Researcher: What surface does the binder cover on this bacterial integral membrane protein? Here are the sequences.

Target: MHIQVKVLIFATGWMVFRAIGSGLFLTLGAIGSDRSAPSVWNIAFIGDFVIGTTALFLAYKVWKNPSAFLWGILLAWNAVGIFDLFGALSHSFGAPFSPFPEIGINEISIRMILTLNTFIQSIALLLMFRPQVKAYFKL

Starting binder: VIKRIILRRLRRIRRKLLKILDKMEEVMEEIFEKIIRVLRRRMRRNNSRRVRIAIRIVRFFRRIFKIFMRNAKELLEEMEEEEEELEREED

The predicted pose of the binder on its target:
């Protein structure tokens, strides 16, 4: 397996970490008014949950059952995921929140995590168009 | 010739990335421990199902994070092997 495909699988699976915030939000609910995310973040949490909970399955499918159809699904998946991250980044400047500032989870660290995930998923999207990666998907 | 200069810069960047991954692992382990401590303290006050589920979620992602850090280091080592092969082909 070419290294570029391995990096794509890793970056695809990495998106599982987008589910941690939405998973904790669903289980704990709002924790105080100034710790709760403003309601404009709801669509970003939904996107994070959908992308995060499907990430490991898609990474497994890319690893074991590559196909041209899977490439198309992954393209749409990455496009939706990156759009959701841009929306979340926009909210991080317009409606910031700090859920656990005493342990370092604040508006700044949230922006840093969003930026990192945007970078990683953008690399995954770009790797999908490399000739060796397209050949792996039987394009 | 120019390809050798680019490969040397990539090696330097890779070594910096390995150091960054080690630091990231250290910082994230501290954060996971702090989150679990906060949730355990809350569980002692109010032993709700939601708090118990949240602790399981954090432990699950902590485990996955360790796996991904190990895999990231292995990928960087594999890239080093490919760079050395390309350098030998240019010679």
């Amino acid at each position: 397996m070419h290294i570029q495909v391995k990096v794509l699988i890793f970056a695809t699976g990495w998106m599982v970490f987008r589910a941690i915030g939405s998973g904790l939000f669903l289980t704990l609910g709002a924790i105080g008014s100034d710790r709760s995310a403003p309601s404009v973040w709801n669509i970003a949490f939904i996107g994070d949950f959908v992308i995060g909970t499907t990430a490991l399955f898609l990474a497994y499918k890319v690893w074991k059952n590559p196909s041209a159809f899977l490439w198309g699904i992954l393209l749409a998946w990455n496009a939706v995921g990156i759009f959701d991250l841009f929306g979340a980044l926009s909210h991080s400047f317009g409606a910031p929140f700090s859920p656990f500032p005493e342990i370092g989870i604040n508006e700044i660290s949230i922006r840093m995590i969003l930026t990192l995930n945007t970078f990683i998923q953008s690399i995954a999207l770009l790797l999908m168009f490399r000739p060796q990666v397209k050949a792996y998907f039987k394009l | 010739v120019i390809k050798r200069i680019i490969l040397r810069r990539l090696r330097r960047i890779r070594r910096k990335l390995l150091k960054i991954l080690d630091k990231m692992e250290e910082v994230m382990e501290e954060i996971f421990e702090k989150i679990i401590r906060v949730l355990r303290r809350r569980m002692r006050r109010n032993n709700s199902r939601r708090v118990r589920i949240a602790i399981r979620i954090v432990r699950f992602f902590r485990r996955i994070f360790k796996i991904f850090m190990r895999n990231a280091k292995e990928l960087l080592e594999e890239m080093e092997e490919e760079e050395e092969e390309l350098e030998r082909e240019e010679d």

Modeller: A largely hydrophobic one. The binder's second helix runs along the target's helical surface from I3 to L28, while its first helix reaches loop residues I103 and I105. All structures and effects here come from computed predictions of the interface, not from measurement.

Researcher: With the starting design as the reference, what do F61->Y and M79->I do?

Modeller: Predicted binding is about the same, so the reference stays. In the second helix, Y61 keeps the target's V16, F17 and I20, loses A19 and hydrogen-bonds to the V16 backbone. I79, still hydrophobic, covers the target's I3 as methionine did.

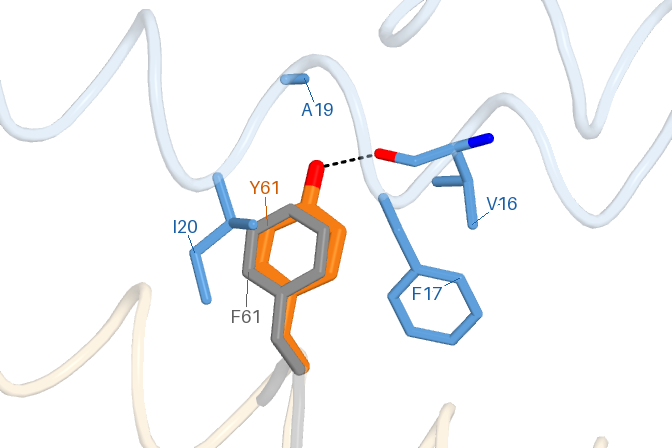
F61->Y beside target V16, F17, A19 and I20, with the old side chain gray, the new one orange and target residues blue. Each close-up shows one of several predicted models, with close polar atoms joined by dashes; a bond that most other predictions lack is treated as absent in the text.

Researcher: What about E78->R with E82->G?

Modeller: That variant is predicted to bind far more weakly, with no reliable placement. E78 forms a salt bridge with the target's K6, which arginine would probably repel. E82 only grazes the target's I3, but glycine could loosen the helix.

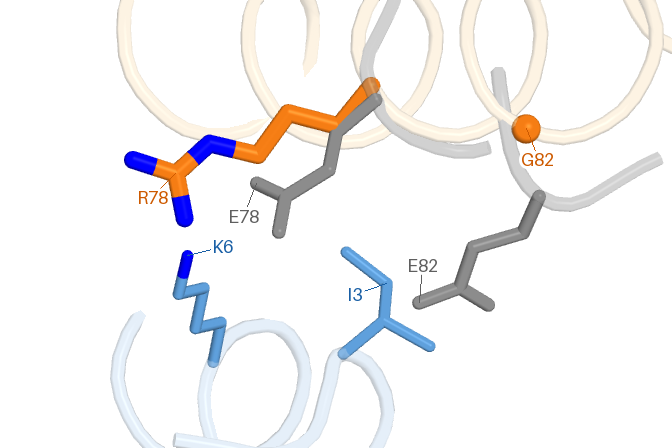
E78->R and E82->G overlaid on the reference pose, near target I3 and K6.

Researcher: And V51->F with M79->L?

Modeller: Predicted binding hardly changes, and neither is kept. V51 only brushes the target's L28, whereas F51 rests against its L28 and I31. L79 retains the target's I3. The first helix also gains loop contacts, yet these additions bring no net benefit.

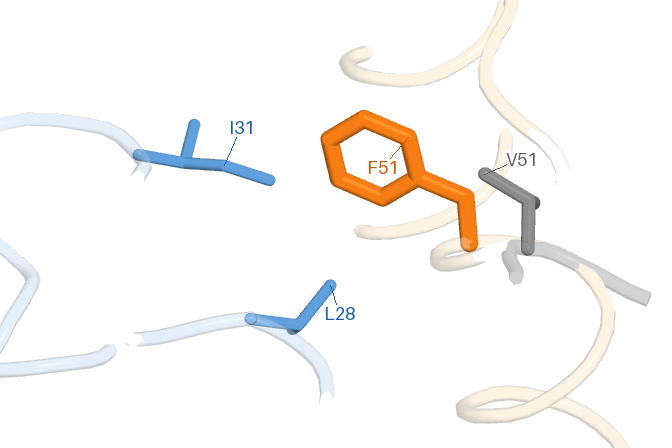
V51->F with target L28 and I31.

Researcher: Next, F65->H and E78->Y?

Modeller: Binding is predicted to be much weaker, and the pose is uncertain. Histidine is a more polar partner for the target's F17 than F65, and tyrosine cannot form the salt bridge to its K6. Either could be responsible.

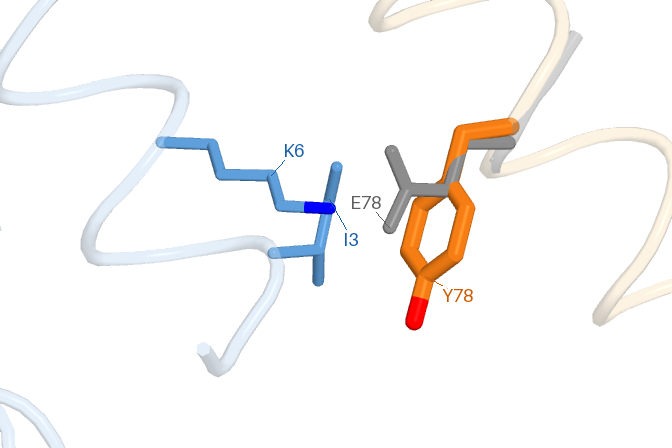
E78->Y overlaid on the reference pose, near target I3 and K6.

Researcher: How do F61->D and E82->I fare?

Modeller: They are predicted to bind far more weakly, without a dependable pose. F61 lies against the target's V16, F17, A19 and I20, and burying a charge there is probably costly. Position 82 is peripheral, though its share isn't isolated.

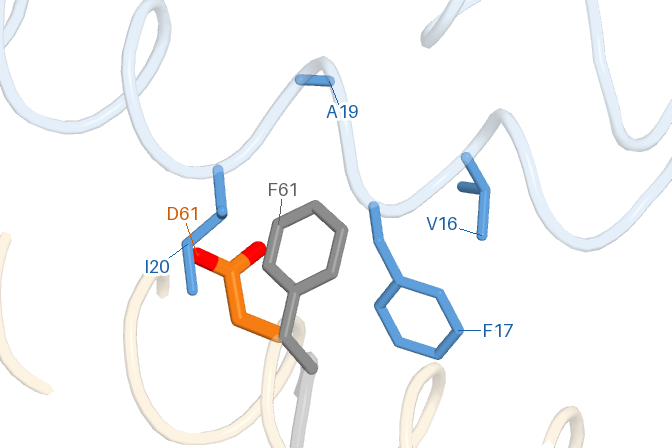
F61->D overlaid on the reference pose, by target V16, F17, A19 and I20.

Researcher: What happens with R42->F and I57->A?

Modeller: Much weaker binding is predicted, with no trustworthy arrangement. R42, in the first helix, scarcely reaches the target's I31. I57 sits against the target's L24, which the shorter alanine may leave uncovered.

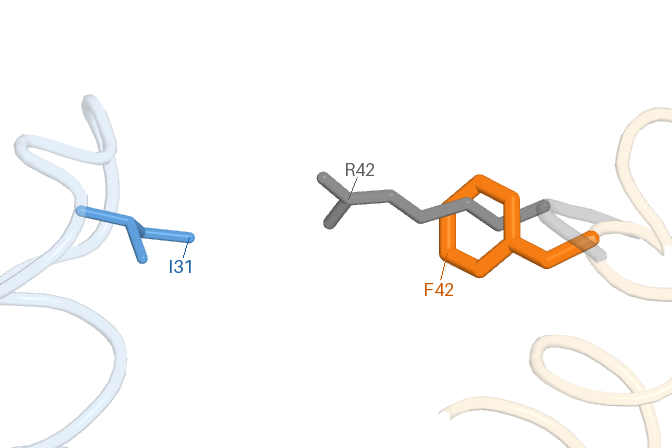
R42->F near target I31.

Researcher: And the round with A54->R and I64->T?

Modeller: This pair is also predicted to bind far more weakly, its position unresolved. A54 meets the target's L28, where arginine may be too bulky. Threonine would offer the target's F17 less hydrophobic surface than I64 does.

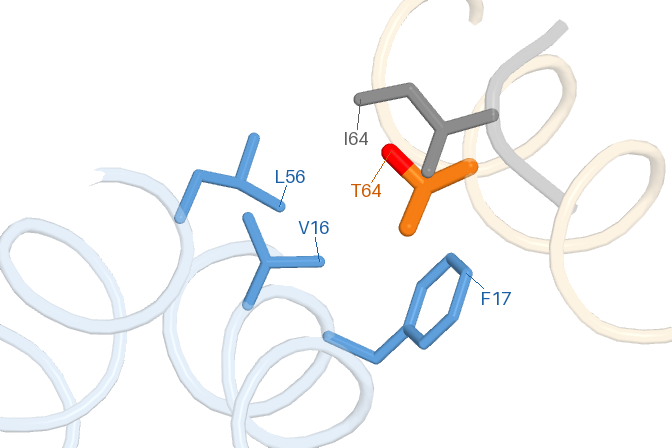
I64->T overlaid on the reference pose, near target V16, F17 and L56.

Researcher: What of F32->Y with I53->R?

Modeller: Predicted binding is much weaker, and no clear pose emerges. The contacts don't explain it: F32 just skims the target's I20, and I53 has no consistent partner on the target.

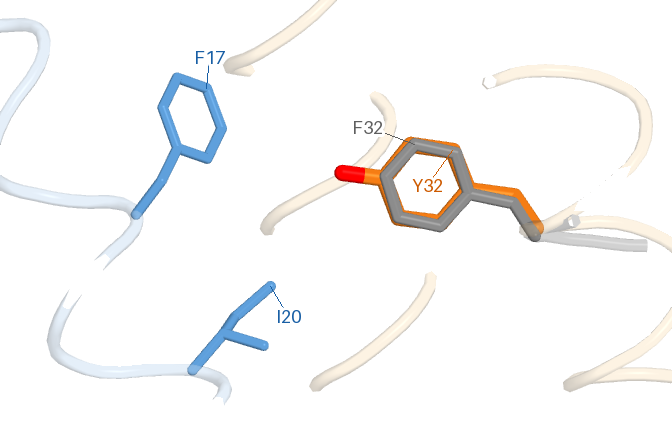
F32->Y near target F17 and I20.

Researcher: Now F68->T and A72->T?

Modeller: The variant is expected to bind far more weakly and cannot be placed reliably. F68 nestles among the target's F10, G13, W14, F17 and L56, and A72 also meets F10. Threonine probably cannot fill the ring's space, and two threonines may destabilize the helix.

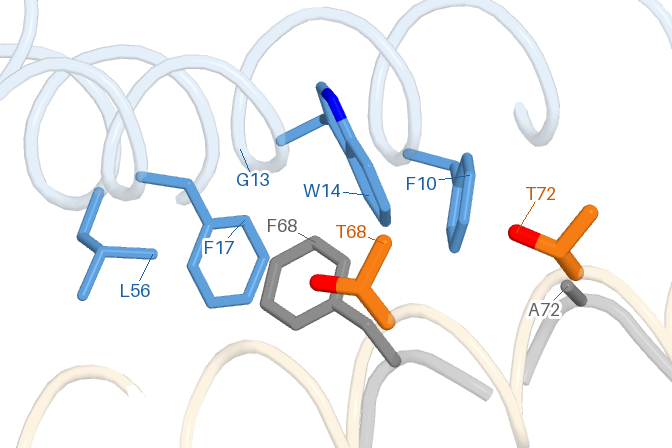
F68->T and A72->T overlaid on the reference pose, by target F10, G13, W14, F17 and L56.

Researcher: How about I53->V and F65->V?

Modeller: Again the prediction is much weaker binding, with an uncertain pose. I53 has no stable target contact to lose, but F65 leans on the target's F17. Taken with the histidine variant, this suggests position 65 prefers a large nonpolar side chain.

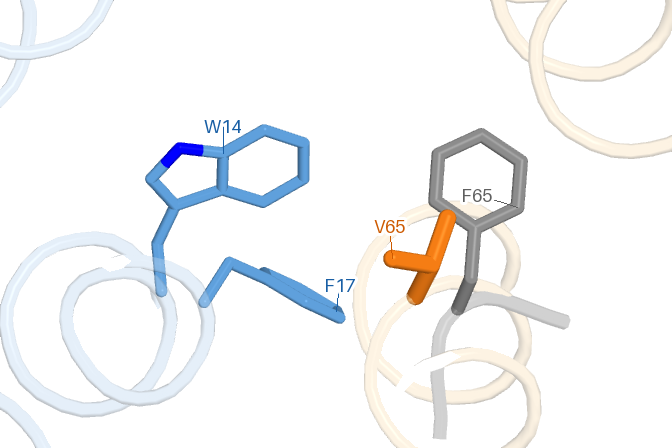
F65->V overlaid on the reference pose, near target W14 and F17.

Researcher: What do I35->L and A54->S give?

Modeller: This design is predicted to bind more tightly and becomes the reference. In the first helix, I35 touches the target's I103 and I105; L35 touches its F100 and I103, while the binder's I31 picks up I105. S54 stays against the target's L28 and adds a hydrogen bond to T27. Both the loop repacking and the small hydroxyl side chain could help.

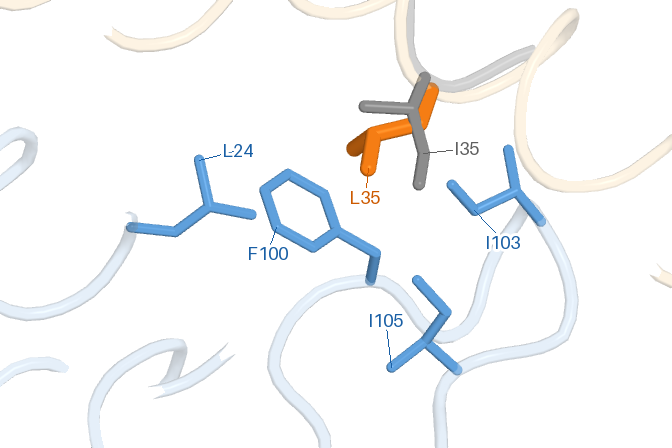
I35->L with target L24, F100, I103 and I105.

Researcher: From there, V58->I and I64->K?

Modeller: They are predicted to bind far more weakly, with no settled pose. Isoleucine adds bulk where V58 meets the target's L24, and lysine brings charge to where I64 meets its F17. As with threonine, polarity at 64 is a plausible cause.

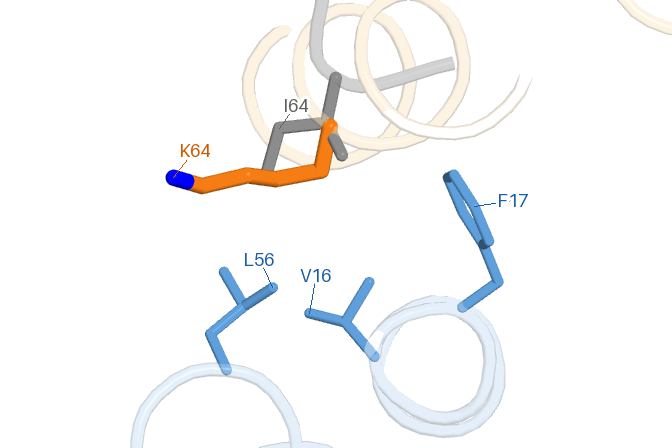
I64->K overlaid on the reference pose, near target V16, F17 and L56.

Researcher: And E78->R with M79->W?

Modeller: Far weaker binding is expected, and the placement is unreliable. Tryptophan may crowd the target's I3, which M79 touches. Every variant that removes the salt bridge from E78 to the target's K6 has fared badly, though always alongside another mutation.

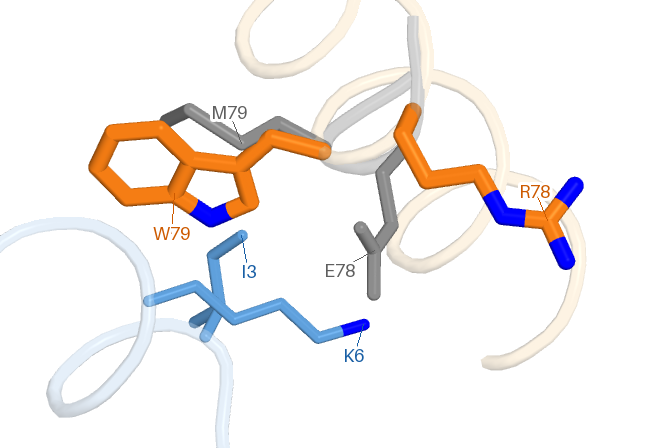
E78->R and M79->W overlaid on the reference pose, near target I3 and K6.

Researcher: What follows from I31->L and V58->F?

Modeller: The pair is predicted to bind much more weakly. The binder's residue 31 trades the target's I105 for I103, and F58 reaches the target's I20 as well as L24. However, R50's contact and S54's hydrogen bond with the target's T27 disappear, as does F68's contact with its V16. The larger ring may push the helix out of position.

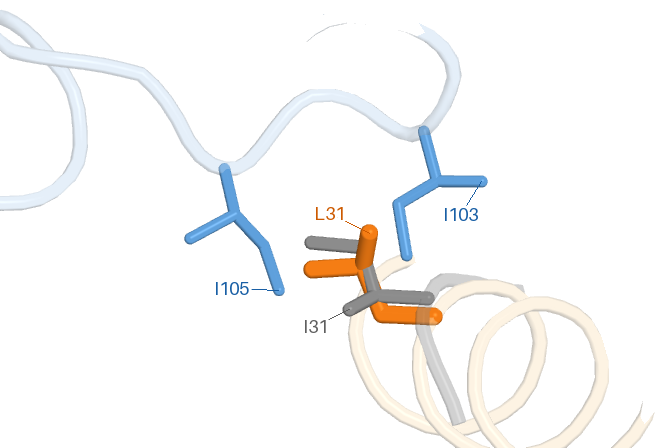
I31->L with target I103 and I105.

Researcher: Then F68->R and L75->V?

Modeller: Predicted binding is far weaker, without a credible pose. Arginine would put charge into F68's hydrophobic site around the target's F10, W14 and F17. Valine may also fall short of the target's K6 and F10, which L75 covers.

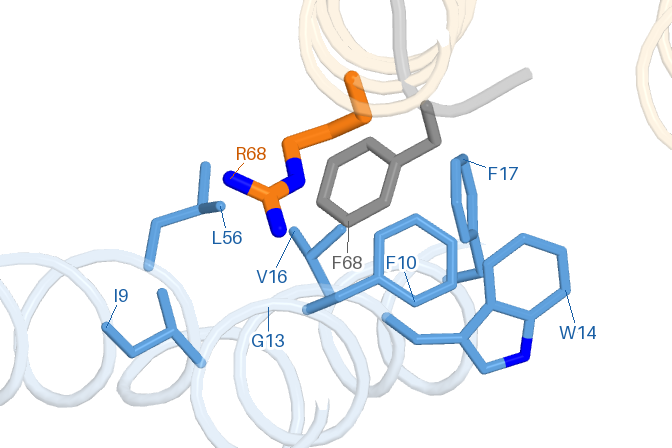
F68->R among target I9, F10, G13, W14, V16, F17 and L56.

Researcher: What about I20->F with E82->I?

Modeller: Tighter binding is predicted, making this the new reference. The binder's I20, in the first helix, has no lasting target contact, but F20 reaches the target's L116. I82 settles against the target's I3, which glutamate only grazed. Either hydrophobic addition could contribute. Since I82 is tolerated here, F61->D looks the likelier cause of that earlier loss.

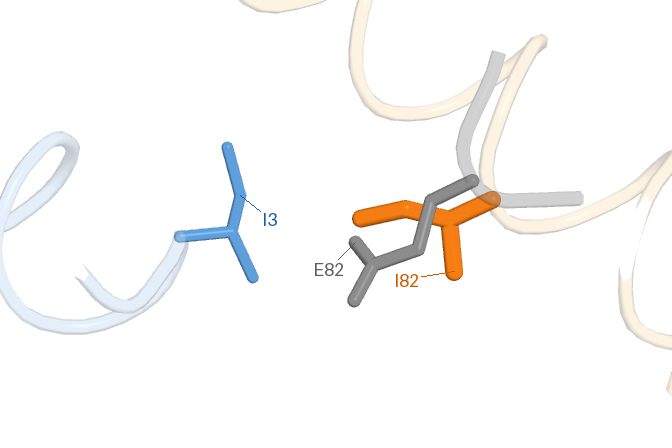
E82->I beside target I3.

Researcher: And R50->A with F61->Y?

Modeller: This variant is predicted to bind more weakly, so the reference stands. A50 loses arginine's contact with the target's T27. S54's hydrogen bond also goes, along with the contacts of L35 and V38 with the target's F100. Y61 again bonds to the target's V16 backbone and loses A19. It was tolerated with M79->I, so suspicion falls on R50->A, without proof.

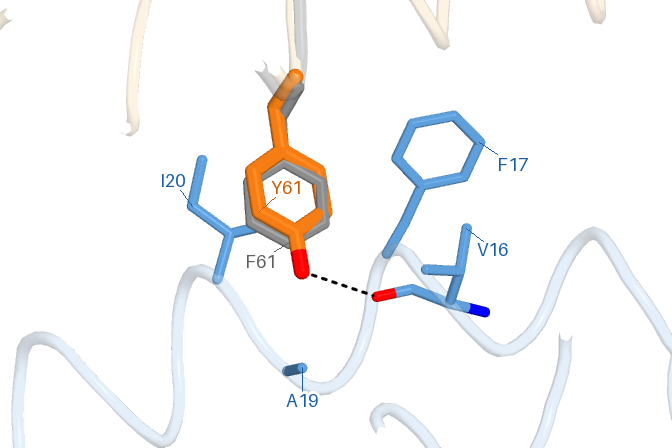
F61->Y with target V16, F17, A19 and I20.

Researcher: Which design is best overall?

Modeller: The one carrying I20->F, I35->L, A54->S and E82->I, which is predicted to bind far more tightly than the start and has a confidently modelled interface.

Its sequence is: VIKRIILRRLRRIRRKLLKFLDKMEEVMEEIFEKLIRVLRRRMRRNNSRRVRISIRIVRFFRRIFKIFMRNAKELLEEMEEIEEELEREED

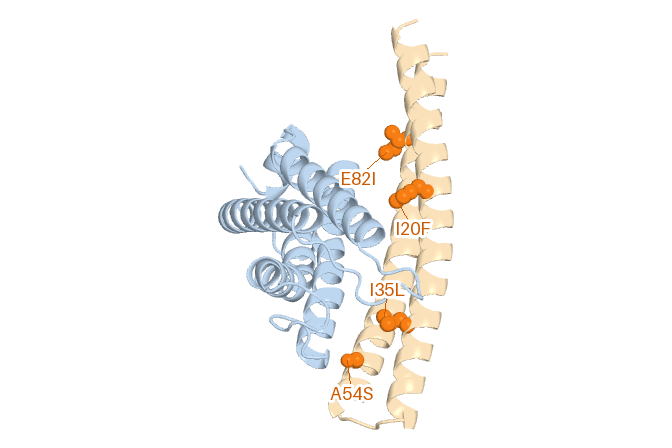
The final complex, target pale blue and binder pale orange, with side chains that differ from the start as orange spheres.

Researcher: So what does this target want from a binder?

Modeller: The predictions favor a hydrophobic stripe along the second helix: aromatic rings at 61, 65 and 68, plus I64, around the target's F17, with I57 and a compact V58 on its L24. A72 and L75 cover its F10. Polar partners suit particular spots: E78 for the target's K6, and R50 and a small S54 for its T27. Aliphatic residues at 79 and 82 suit its I3. From the first helix, I31 and L35 hold the target's loop, and F20 reaches its L116.

Since the mutations come in pairs, these individual preferences are inferences. They argue against placing charge or small polar residues at 61, 64 or 68, shrinking 57 or 65, adding bulk at 58, and giving up the glutamate that faces the target's K6.